# Fitting an antibody Fv to a phage tail assembly protein

This site offers little hydrophobic surface to grip: small alanines and a valine sit in loops, flanked by charged and polar side chains that are costly to pull out of water. The target is a phage tail assembly protein from Betaproteobacteria, possibly a single domain of it.

Target sequence: MEIQLQYPFTTAAGQKLSAVTIRRLKVKDLKAIGEQSGGSEVSLELNGVARMCNLVPEDLDEMDAADYQAVKARFLEFVGIKGKPAVGAEPAGEVVPDAAE

Starting Fv: VH: DVQLQESGPSLVKPSQTLSLTCSVTGDSDSGKVWSWIRKFPGNRLEYMGYVASGGYTFYNPSLKSRISITRDTSKNQYYLDLNSVTTEDTATYYCANRALSYWGQGTLVTVSA VL: DIVLTQSPATLSVTPGNSVSLSCRASQSSDNPVHWYQQKSHESPRLLIKATSELLSGIPSRFSGSGSGTDFTLSINSVETEDFGMYFCQQFENNLHTFGGGTKLEIK

A model of the two together, with the target as the first chain:
């Protein structure tokens, strides 16, 4: 399964990519991603996207940001996370009256 | 600029573990992948493997389970352990970045009784 | 597994003449080939990345070309400092594969 890139690039390892080959993830992949990431959501995302593509996070550094977002959307789909914003993207609405906190 | 330097013993006995250190100085170590490569007598180069951020590793299948590559991010040091060495492991050992565009000076390790 | 075959194994040349070094991959791909020089008692030095991109500081007499399975490093008007080993390299599936090398020596 492939995602075509709008902006082909060369990875840190010297591989030319005009498309990324992606695979579905299994629970063993989620365990590895968690172990690599140390609890950071940014690291979880980067390690997860890279693992889905059979790459390391450093290989993504020169990928166009728009292409990265397209690939990330497929990663979120594959792990069953639909439409969730990143942490801190939008604060929860606060409707409680002003009380001493 | 990145600078890499290998260190460790120059002589190892057969059946022992070859242990080397790569010290990285200069530009950033964050998110980077560091590789080990060796050059045999007769000028054959062999890629051995890498360690990435978070401790993720890849090892050349030709080295099977004899190889371990680890890191100490606080010291910016990366380690090669090659178990159960034989005289066929005599080589010059290099560390390098992911692109193999920056190489250390290399260290000759002789495996001899 | 990719095998890179370099030919000739040894190339003897008089300074001022031009040479071409061959690297042949066992499998065709879109992956580029990278070229390294290694002189006696030195570490490998990347000359050309991505088949044809000359690194900064490398003399313009060096050039690279090729695709698929056939790649070439060309040196126009060889100079005495160019003698040494030349390796091609390709990356696929987490593995950097090197050719066996071509020794460029004075005739």
């Amino acid at each position: 399964m492939e995602i075509q890139l709008q902006y082909p690039f060369t990875t840190a390892a010297g591989q030319k990519l005009s498309a990324v080959t992606i695979r579905r993830l299994k629970v063993k992949d989620l365990k590895a991603i968690g172990e690599q990431s140390g609890g950071s959501e940014v690291s979880l995302e980067l390690n997860g996207v890279a693992r889905m593509c059979n790459l390391v996070p450093e290989d993504l550094d020169e990928m166009d940001a728009a292409d990265y977002q397209a690939v990330k959307a497929r990663f979120l789909e594959f792990v069953g996370i639909k439409g969730k914003p990143a942490v801190g993207a939008e604060p929860a609405g606060e409707v409680v009256p002003d009380a001493a906190e | 600029d990145v600078q890499l330097q290998e260190s460790g013993p120059s002589l190892v006995k057969p059946s022992q573990t070859l242990s080397l250190t790569c010290s990285v100085t200069g530009d950033s170590d964050s998110g980077k992948v560091w590789s080990w490569i060796r050059k045999f007598p007769g000028n054959r180069l062999e890629y051995m493997g890498y360690v990435a951020s978070g401790g993720y590793t890849f090892y050349n299948p030709s080295l099977k389970s004899r190889i371990s590559i680890t890191r100490d991010t606080s010291k910016n040091q990366y380690y090669l352990d090659l178990n159960s060495v034989t005289t066929e492991d005599t080589a010059t050992y290099y560390c390098a970045n992911r692109a193999l565009s920056y190489w250390g000076q290399g260290t000759l390790v002789t495996v001899s009784a | 597994d990719i095998v890179l075959t370099q030919s000739p194994a040894t190339l003897s040349v008089t300074p001022g003449n031009s040479v071409s070094l061959s690297c042949r991959a066992s499998q065709s791909s879109d992956n580029p080939v990278h070229w390294y020089q290694q002189k006696s008692h030195e570490s490998p030095r990347l000359l050309i990345k991505a088949t044809s991109e000359l690194l900064s500081g490398i003399p313009s007499r060096f050039s690279g070309s090729g695709s698929g399975t056939d790649f070439t490093l060309s040196i126009n008007s060889v100079e005495t400092e160019d003698f040494g080993m030349y390796f091609c390299q390709q990356f696929e599936n987490n593995l950097h594969t090197f050719g066996g090398g071509t020794k460029l020596e004075i005739k």

All structures and binding verdicts here are predictions, untested by experiment. Numbering is sequential along each chain, and binder residues are marked VH or VL. Each mutant is built on the best design so far, the incumbent, and compared with it.

## The centre: around target Ala13 and Val56

Mutant 1 has leucine in place of VH Tyr56, isoleucine in place of VL Pro32 and aspartate in place of VL Phe91. On the target, the tyrosine rests against Gln36 and Val56, the proline grazes Gly14 and Lys16, and the phenylalanine covers Ala13 and Gln15. Computed binding goes down sharply, and no reliable complex emerges. Burying a charge against the alanine may be part of the cost.

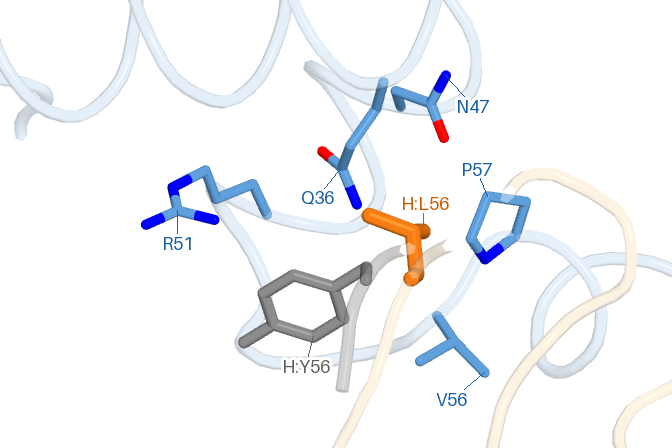
Leucine (orange) in place of VH Tyr56 (gray), overlaid on the earlier pose, with target Gln36, Arg51 and Val56 in blue. Only one of the repeated predictions is pictured each time, with dashes for its possible hydrogen bonds; the description keeps to bonds found in a majority of the models.

Mutant 2 puts asparagine in place of VH Lys32, leucine in place of VH Arg98 and leucine in place of VL Phe91. The lysine brushes target Glu58, while the arginine lies on target Ala12, Ala13 and Val56 and forms a salt bridge with Asp59. The set is predicted to be very damaging. The binding mode is unresolved, but leucine cannot supply that salt bridge.

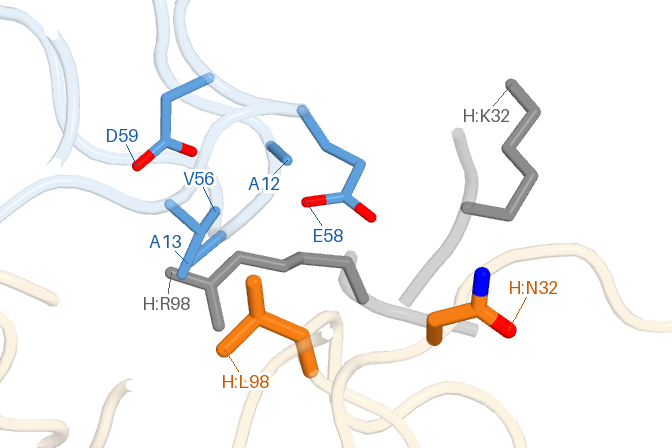
Leucine in place of VH Arg98 and asparagine in place of VH Lys32, near target Glu58 and Asp59.

Next come histidine in place of VH Gly31, which just reaches target Glu58, lysine in place of VH Arg98 and lysine in place of VL Pro32. They are predicted to diminish binding greatly, leaving no dependable pose. Positive charge alone may not suffice at VH 98, though either other edit could be responsible.

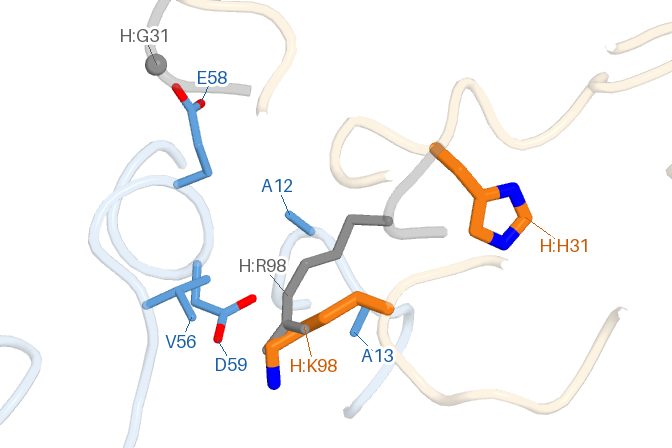
Lysine in place of VH Arg98 and histidine in place of VH Gly31, near target Glu58 and Asp59.

## CDR-H2 and the CDR3 loops

Still on the starting design, mutant 4 has glutamate in place of VH Ser53, glutamine in place of VH Tyr56 and threonine in place of VH Ala99. The serine has no stable partner, and the alanine grazes target Ala12. Computed binding goes up, making this the incumbent.

VH Glu53 lies against target Gln36 with a backbone hydrogen bond, VH Gln56 bonds to the backbone of target Leu55, and VH Thr99 presses on target Ala12. VL Asp30 also gains a salt bridge to target Lys16. Together these plausibly outweigh VH Arg98 slipping off the target alanines and VH Val33 losing its backbone bond to target Glu58.

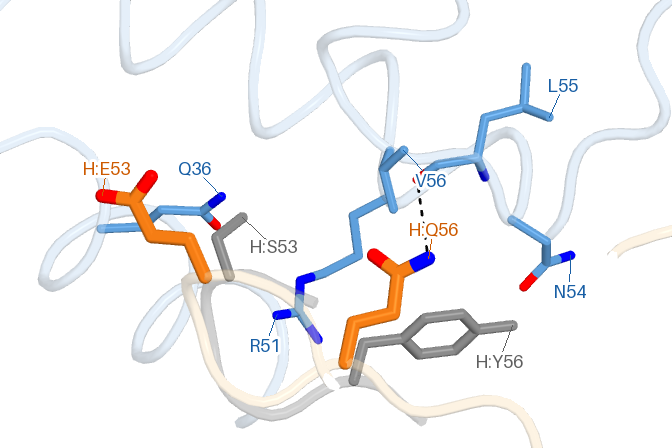
Glutamine in place of VH Tyr56 and glutamate in place of VH Ser53, with the old binder overlaid on the new pose, near target Gln36 and Leu55.

Mutant 5 puts tyrosine in place of VH Arg98, VL Glu92 and VL His96. The arginine now touches target Val56 and Glu58 and still pairs with Asp59, while the glutamate skims target Gln15 and the histidine skims Ala13. The combination is predicted to boost binding and is carried forward.

VH Tyr98 spans target Ala12, Ala13, Val56 and Asp59, hydrogen bonding to the aspartate. VL Tyr96 settles on target Ala13, and VL Tyr92 finds no lasting contact. Aromatic cover of the small residues probably offsets the polar contacts lost, which include the salt bridges to target Asp59 and Lys16.

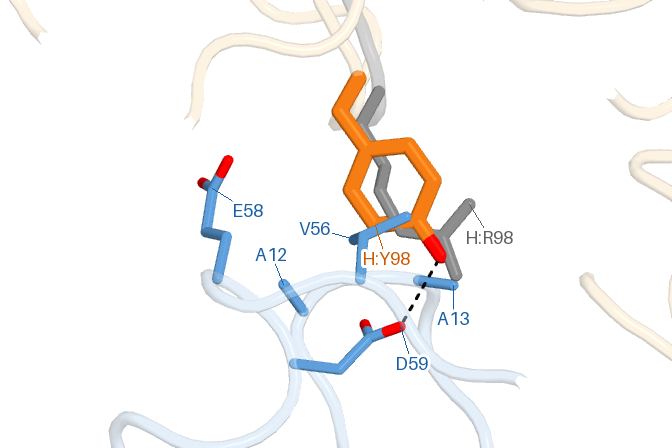
Tyrosine in place of VH Arg98, with target Ala12, Ala13, Val56 and Asp59.

Mutant 6 has phenylalanine in place of VH Tyr50, aspartate in place of VH Glu53 and glycine in place of VL Phe91. The old residues meet target Val56, Gln36 and the Ala13 to Gln15 stretch, respectively. Computed binding goes down steeply. The pose shifts, and although both VH positions keep their packing, the backbone bond to Gln36 goes and VL Gly91 hardly reaches the target. Removing the VL ring is the likeliest cause.

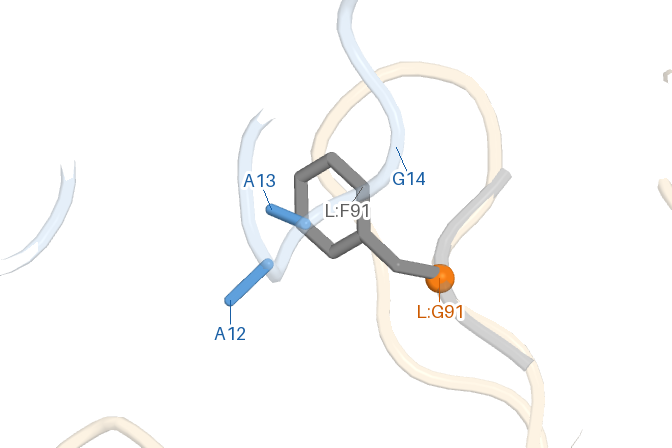
Glycine in place of VL Phe91, with the old binder overlaid on the new pose, beside target Ala12, Ala13 and Gly14.

## CDR-H3 and the VL side

Mutant 7 carries glutamate in place of VH Gly54, phenylalanine in place of VH Tyr98 and tyrosine in place of VL Asp30. The glycine lightly touches target Ala32, Gln36 and Arg51, and the aspartate leans on target Lys16. These edits are predicted to be severely damaging, with no trustworthy pose. Phenylalanine lacks the hydroxyl that can bond to target Asp59, which may matter.

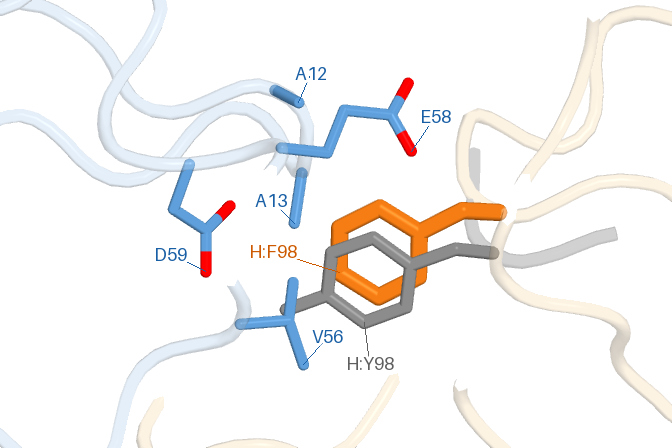
Phenylalanine in place of VH Tyr98, near target Val56 and Asp59.

Mutant 8 combines phenylalanine in place of VH Tyr98 with isoleucine in place of VH Gly54 and leucine in place of VL Pro32, which now sits on target Thr10 and Gly14. Again computed binding goes far down and the placement is uncertain. The shared edit strengthens suspicion of the missing hydroxyl without isolating it.

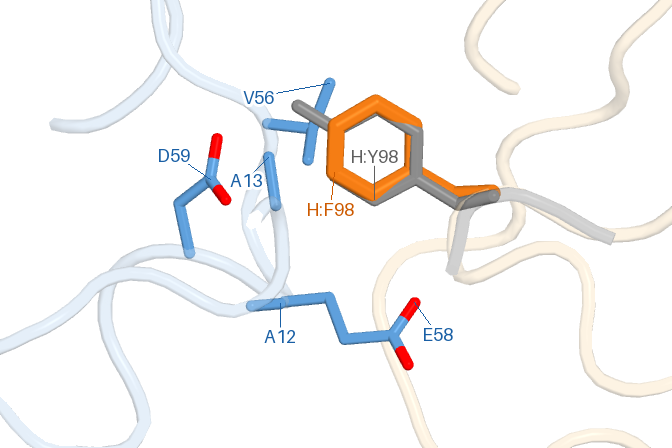
Phenylalanine in place of VH Tyr98, among target Ala12, Ala13 and Asp59.

In mutant 9, the edits are lysine in place of VH Val33, histidine in place of VL Asn31 and arginine in place of VL Phe91. The valine contacts target Val56, and the asparagine lies along target Gln15 while bonding to the Lys16 backbone. This is predicted to diminish binding heavily. No convincing complex forms, perhaps because long cations suit the nonpolar centre poorly at VH 33 and VL 91.

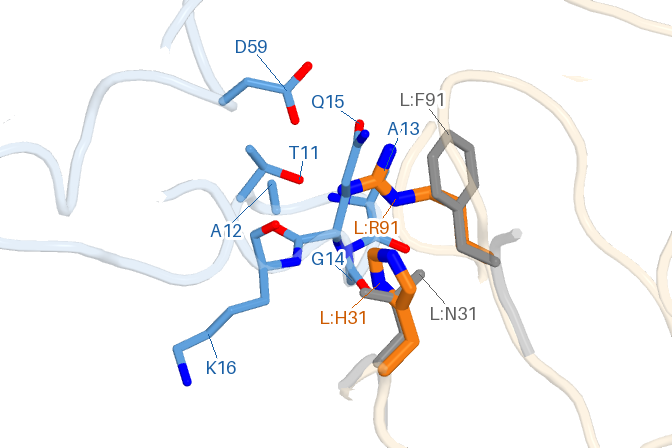
Arginine in place of VL Phe91 and histidine in place of VL Asn31, overlaid on the earlier pose, along target Ala13 to Lys16.

Mutant 10 puts glutamine in place of VH Tyr98, histidine in place of VL Asp30 and alanine in place of VL Phe91, changing partners of target Asp59, Lys16 and Ala13. Computed binding plunges, with no reliable contacts to inspect. Losing both rings would likely uncover much of the alanine loop.

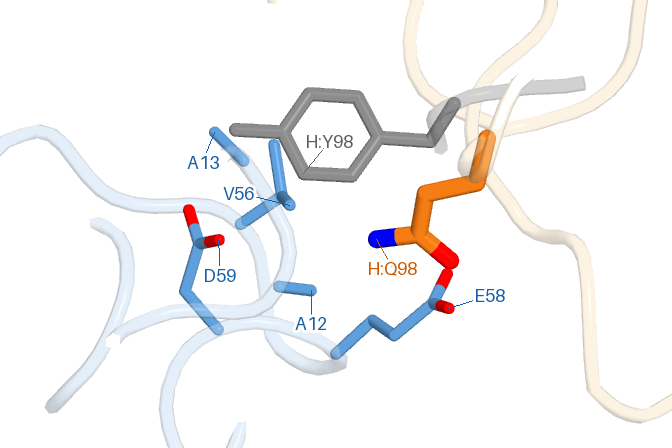
Glutamine in place of VH Tyr98, overlaid on the earlier pose, near target Ala13, Val56 and Asp59.

## The flanks: target Gln36, Arg51 and Lys16

Mutant 11 has tyrosine in place of VH Gly54, asparagine in place of VH Gln56 and tyrosine in place of VL Asp30. In the incumbent, still mutant 5, the glutamine only skims target Arg51, Leu55 and Val56. The edits are predicted to be highly damaging. VH Tyr54 reaches target Gln36 and Asn47, but VH Asn56 and VL Tyr30 make only glancing contact, and VH Glu53 loses its backbone bond. The bulky ring may unsettle CDR-H2, though the contacts hardly explain so large a drop.

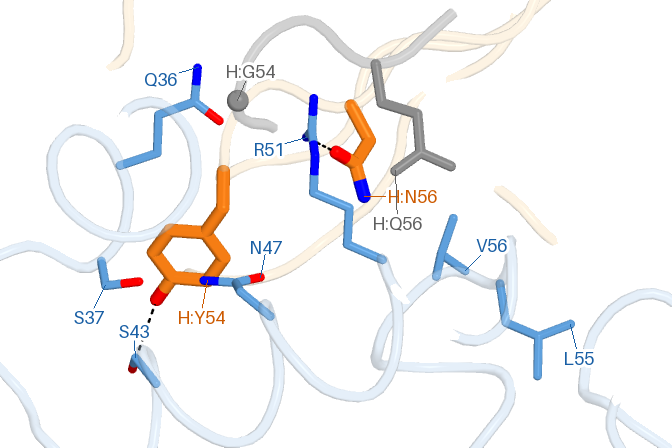
Tyrosine in place of VH Gly54 and asparagine in place of VH Gln56, near target Gln36, Asn47 and Arg51.

Mutant 12 brings valine in place of VH Gly54, aspartate in place of VH Gly55 and glutamate in place of VH Ser101. Neither of the latter two old residues holds a target contact. The set is predicted to be advantageous and becomes the incumbent.

VH Val54 nestles against target Ala32 and Glu35, and VH Asp55 forms a salt bridge with target Arg51. VH Glu101 has no steady partner. Elsewhere, VL Asn31 gains a hydrogen bond to target Gln15 and VH Glu53 loses its backbone bond. Compact packing on the helix and charge pairing probably share the credit.

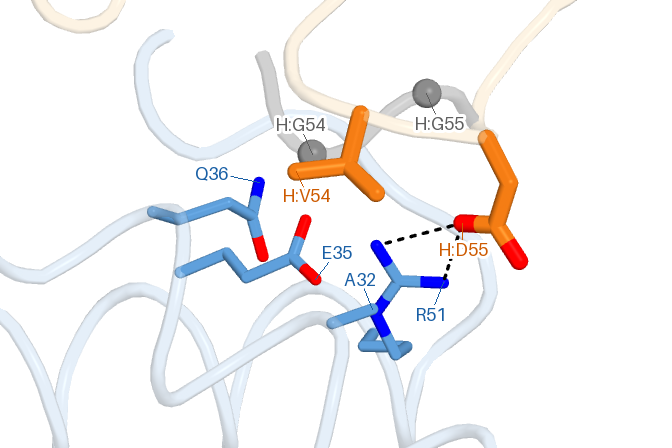
Valine in place of VH Gly54 and aspartate in place of VH Gly55, with target Ala32, Glu35 and Arg51.

Mutant 13 has glycine in place of VH Val54, alanine in place of VH Thr99 and histidine in place of VL Tyr96, which touch that helix, target Ala12 and target Ala13, respectively. Computed binding goes down a long way. VL His96 still meets Ala13, but the other two positions loosen. VH Asp55 also loses its salt bridge, suggesting that the neighbouring valine helps position it.

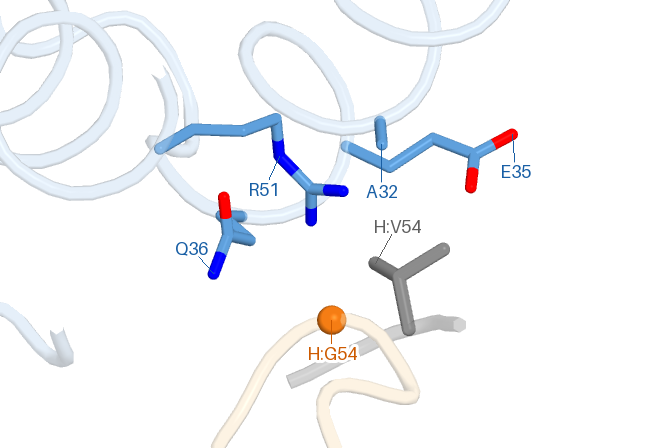
Glycine in place of VH Val54, near target Ala32, Glu35, Gln36 and Arg51.

Mutant 14 puts glycine in place of both VH Val54 and VH Asp55, the partner of target Arg51, and valine in place of VL Phe91. It is predicted to diminish binding. The salt bridge disappears and the helix contact fades, while VL Val91 keeps target Ala13 and Gln15 but not Gly14. That retained packing, plus new backbone bonds from VL Asn93 and Asn94 to target Gln15, may soften the loss.

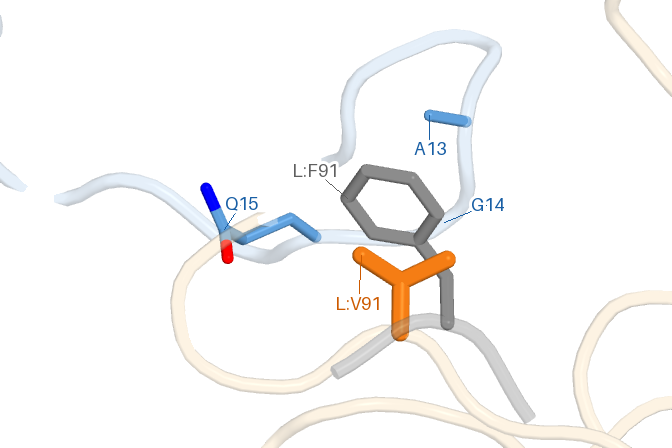
Valine in place of VL Phe91, beside target Ala13, Gly14 and Gln15.

Mutant 15 has phenylalanine in place of VH Tyr50, tyrosine in place of VL Asp30 and isoleucine in place of VL Pro32. Their respective target contacts are Val56, Lys16, and Thr10 with Gly14. Computed binding falls sharply. VH Phe50 keeps Val56 and VL Tyr30 adds a hydrogen bond to target Gln15, but VL Ile32 loses Gly14 and VL Asn31 releases target Gln15 and Lys16. Editing both its neighbours probably displaces the asparagine.

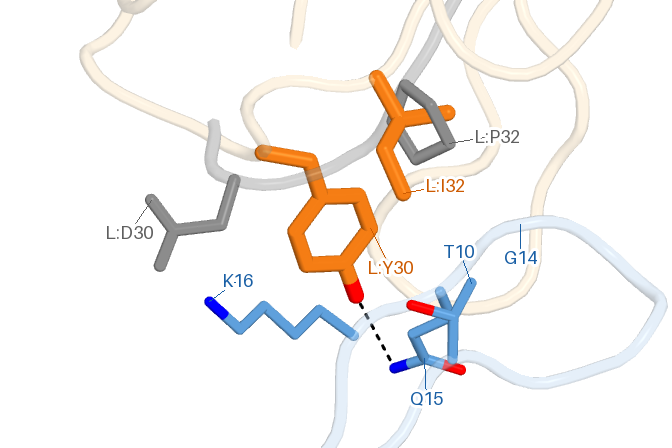
Tyrosine in place of VL Asp30 and isoleucine in place of VL Pro32, with target Thr10, Gly14, Gln15 and Lys16.

## The whole interface

The best design is mutant 12, which also carries the edits of mutants 4 and 5. Its predicted binding is far better than the start's, and its interface is modelled with confidence.

Final Fv: VH: DVQLQESGPSLVKPSQTLSLTCSVTGDSDSGKVWSWIRKFPGNRLEYMGYVAEVDQTFYNPSLKSRISITRDTSKNQYYLDLNSVTTEDTATYYCANYTLEYWGQGTLVTVSA VL: DIVLTQSPATLSVTPGNSVSLSCRASQSSDNPVHWYQQKSHESPRLLIKATSELLSGIPSRFSGSGSGTDFTLSINSVETEDFGMYFCQQFYNNLYTFGGGTKLEIK

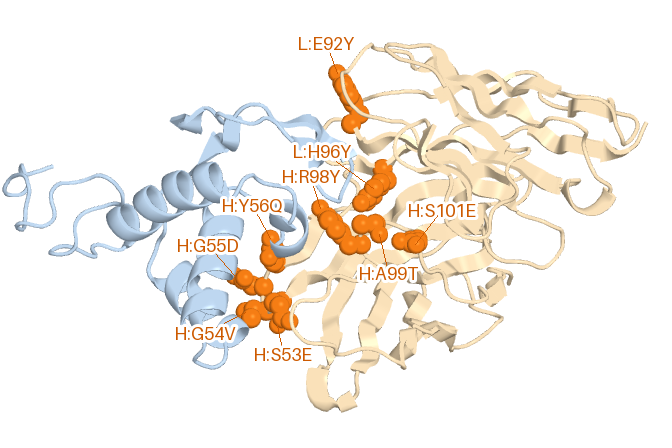
The final complex, with the target pale blue, the binder pale orange and side chains that differ from the start as orange spheres.

The predictions favor aromatic cover over the target's alanine loop, from VH Tyr98, VL Phe91 and VL Tyr96, with VH Thr99 alongside. At VH 98, tyrosine combines that cover with a hydrogen bond to target Asp59, while VH Val33 and Tyr50 supply nonpolar contact with target Val56.

On one flank, they favor compact VH Val54 against the helix, acidic VH Asp55 opposite target Arg51, and polar VH Glu53 and Gln56 by target Gln36 and Leu55. On the other, they favor keeping VL Asp30, Asn31 and Pro32 intact.

They argue against leucine, lysine, phenylalanine or glutamine at VH 98, small or charged residues at VL 91, and added bulk in CDR-L1. Every mutant combines several edits, so each of these preferences remains an inference.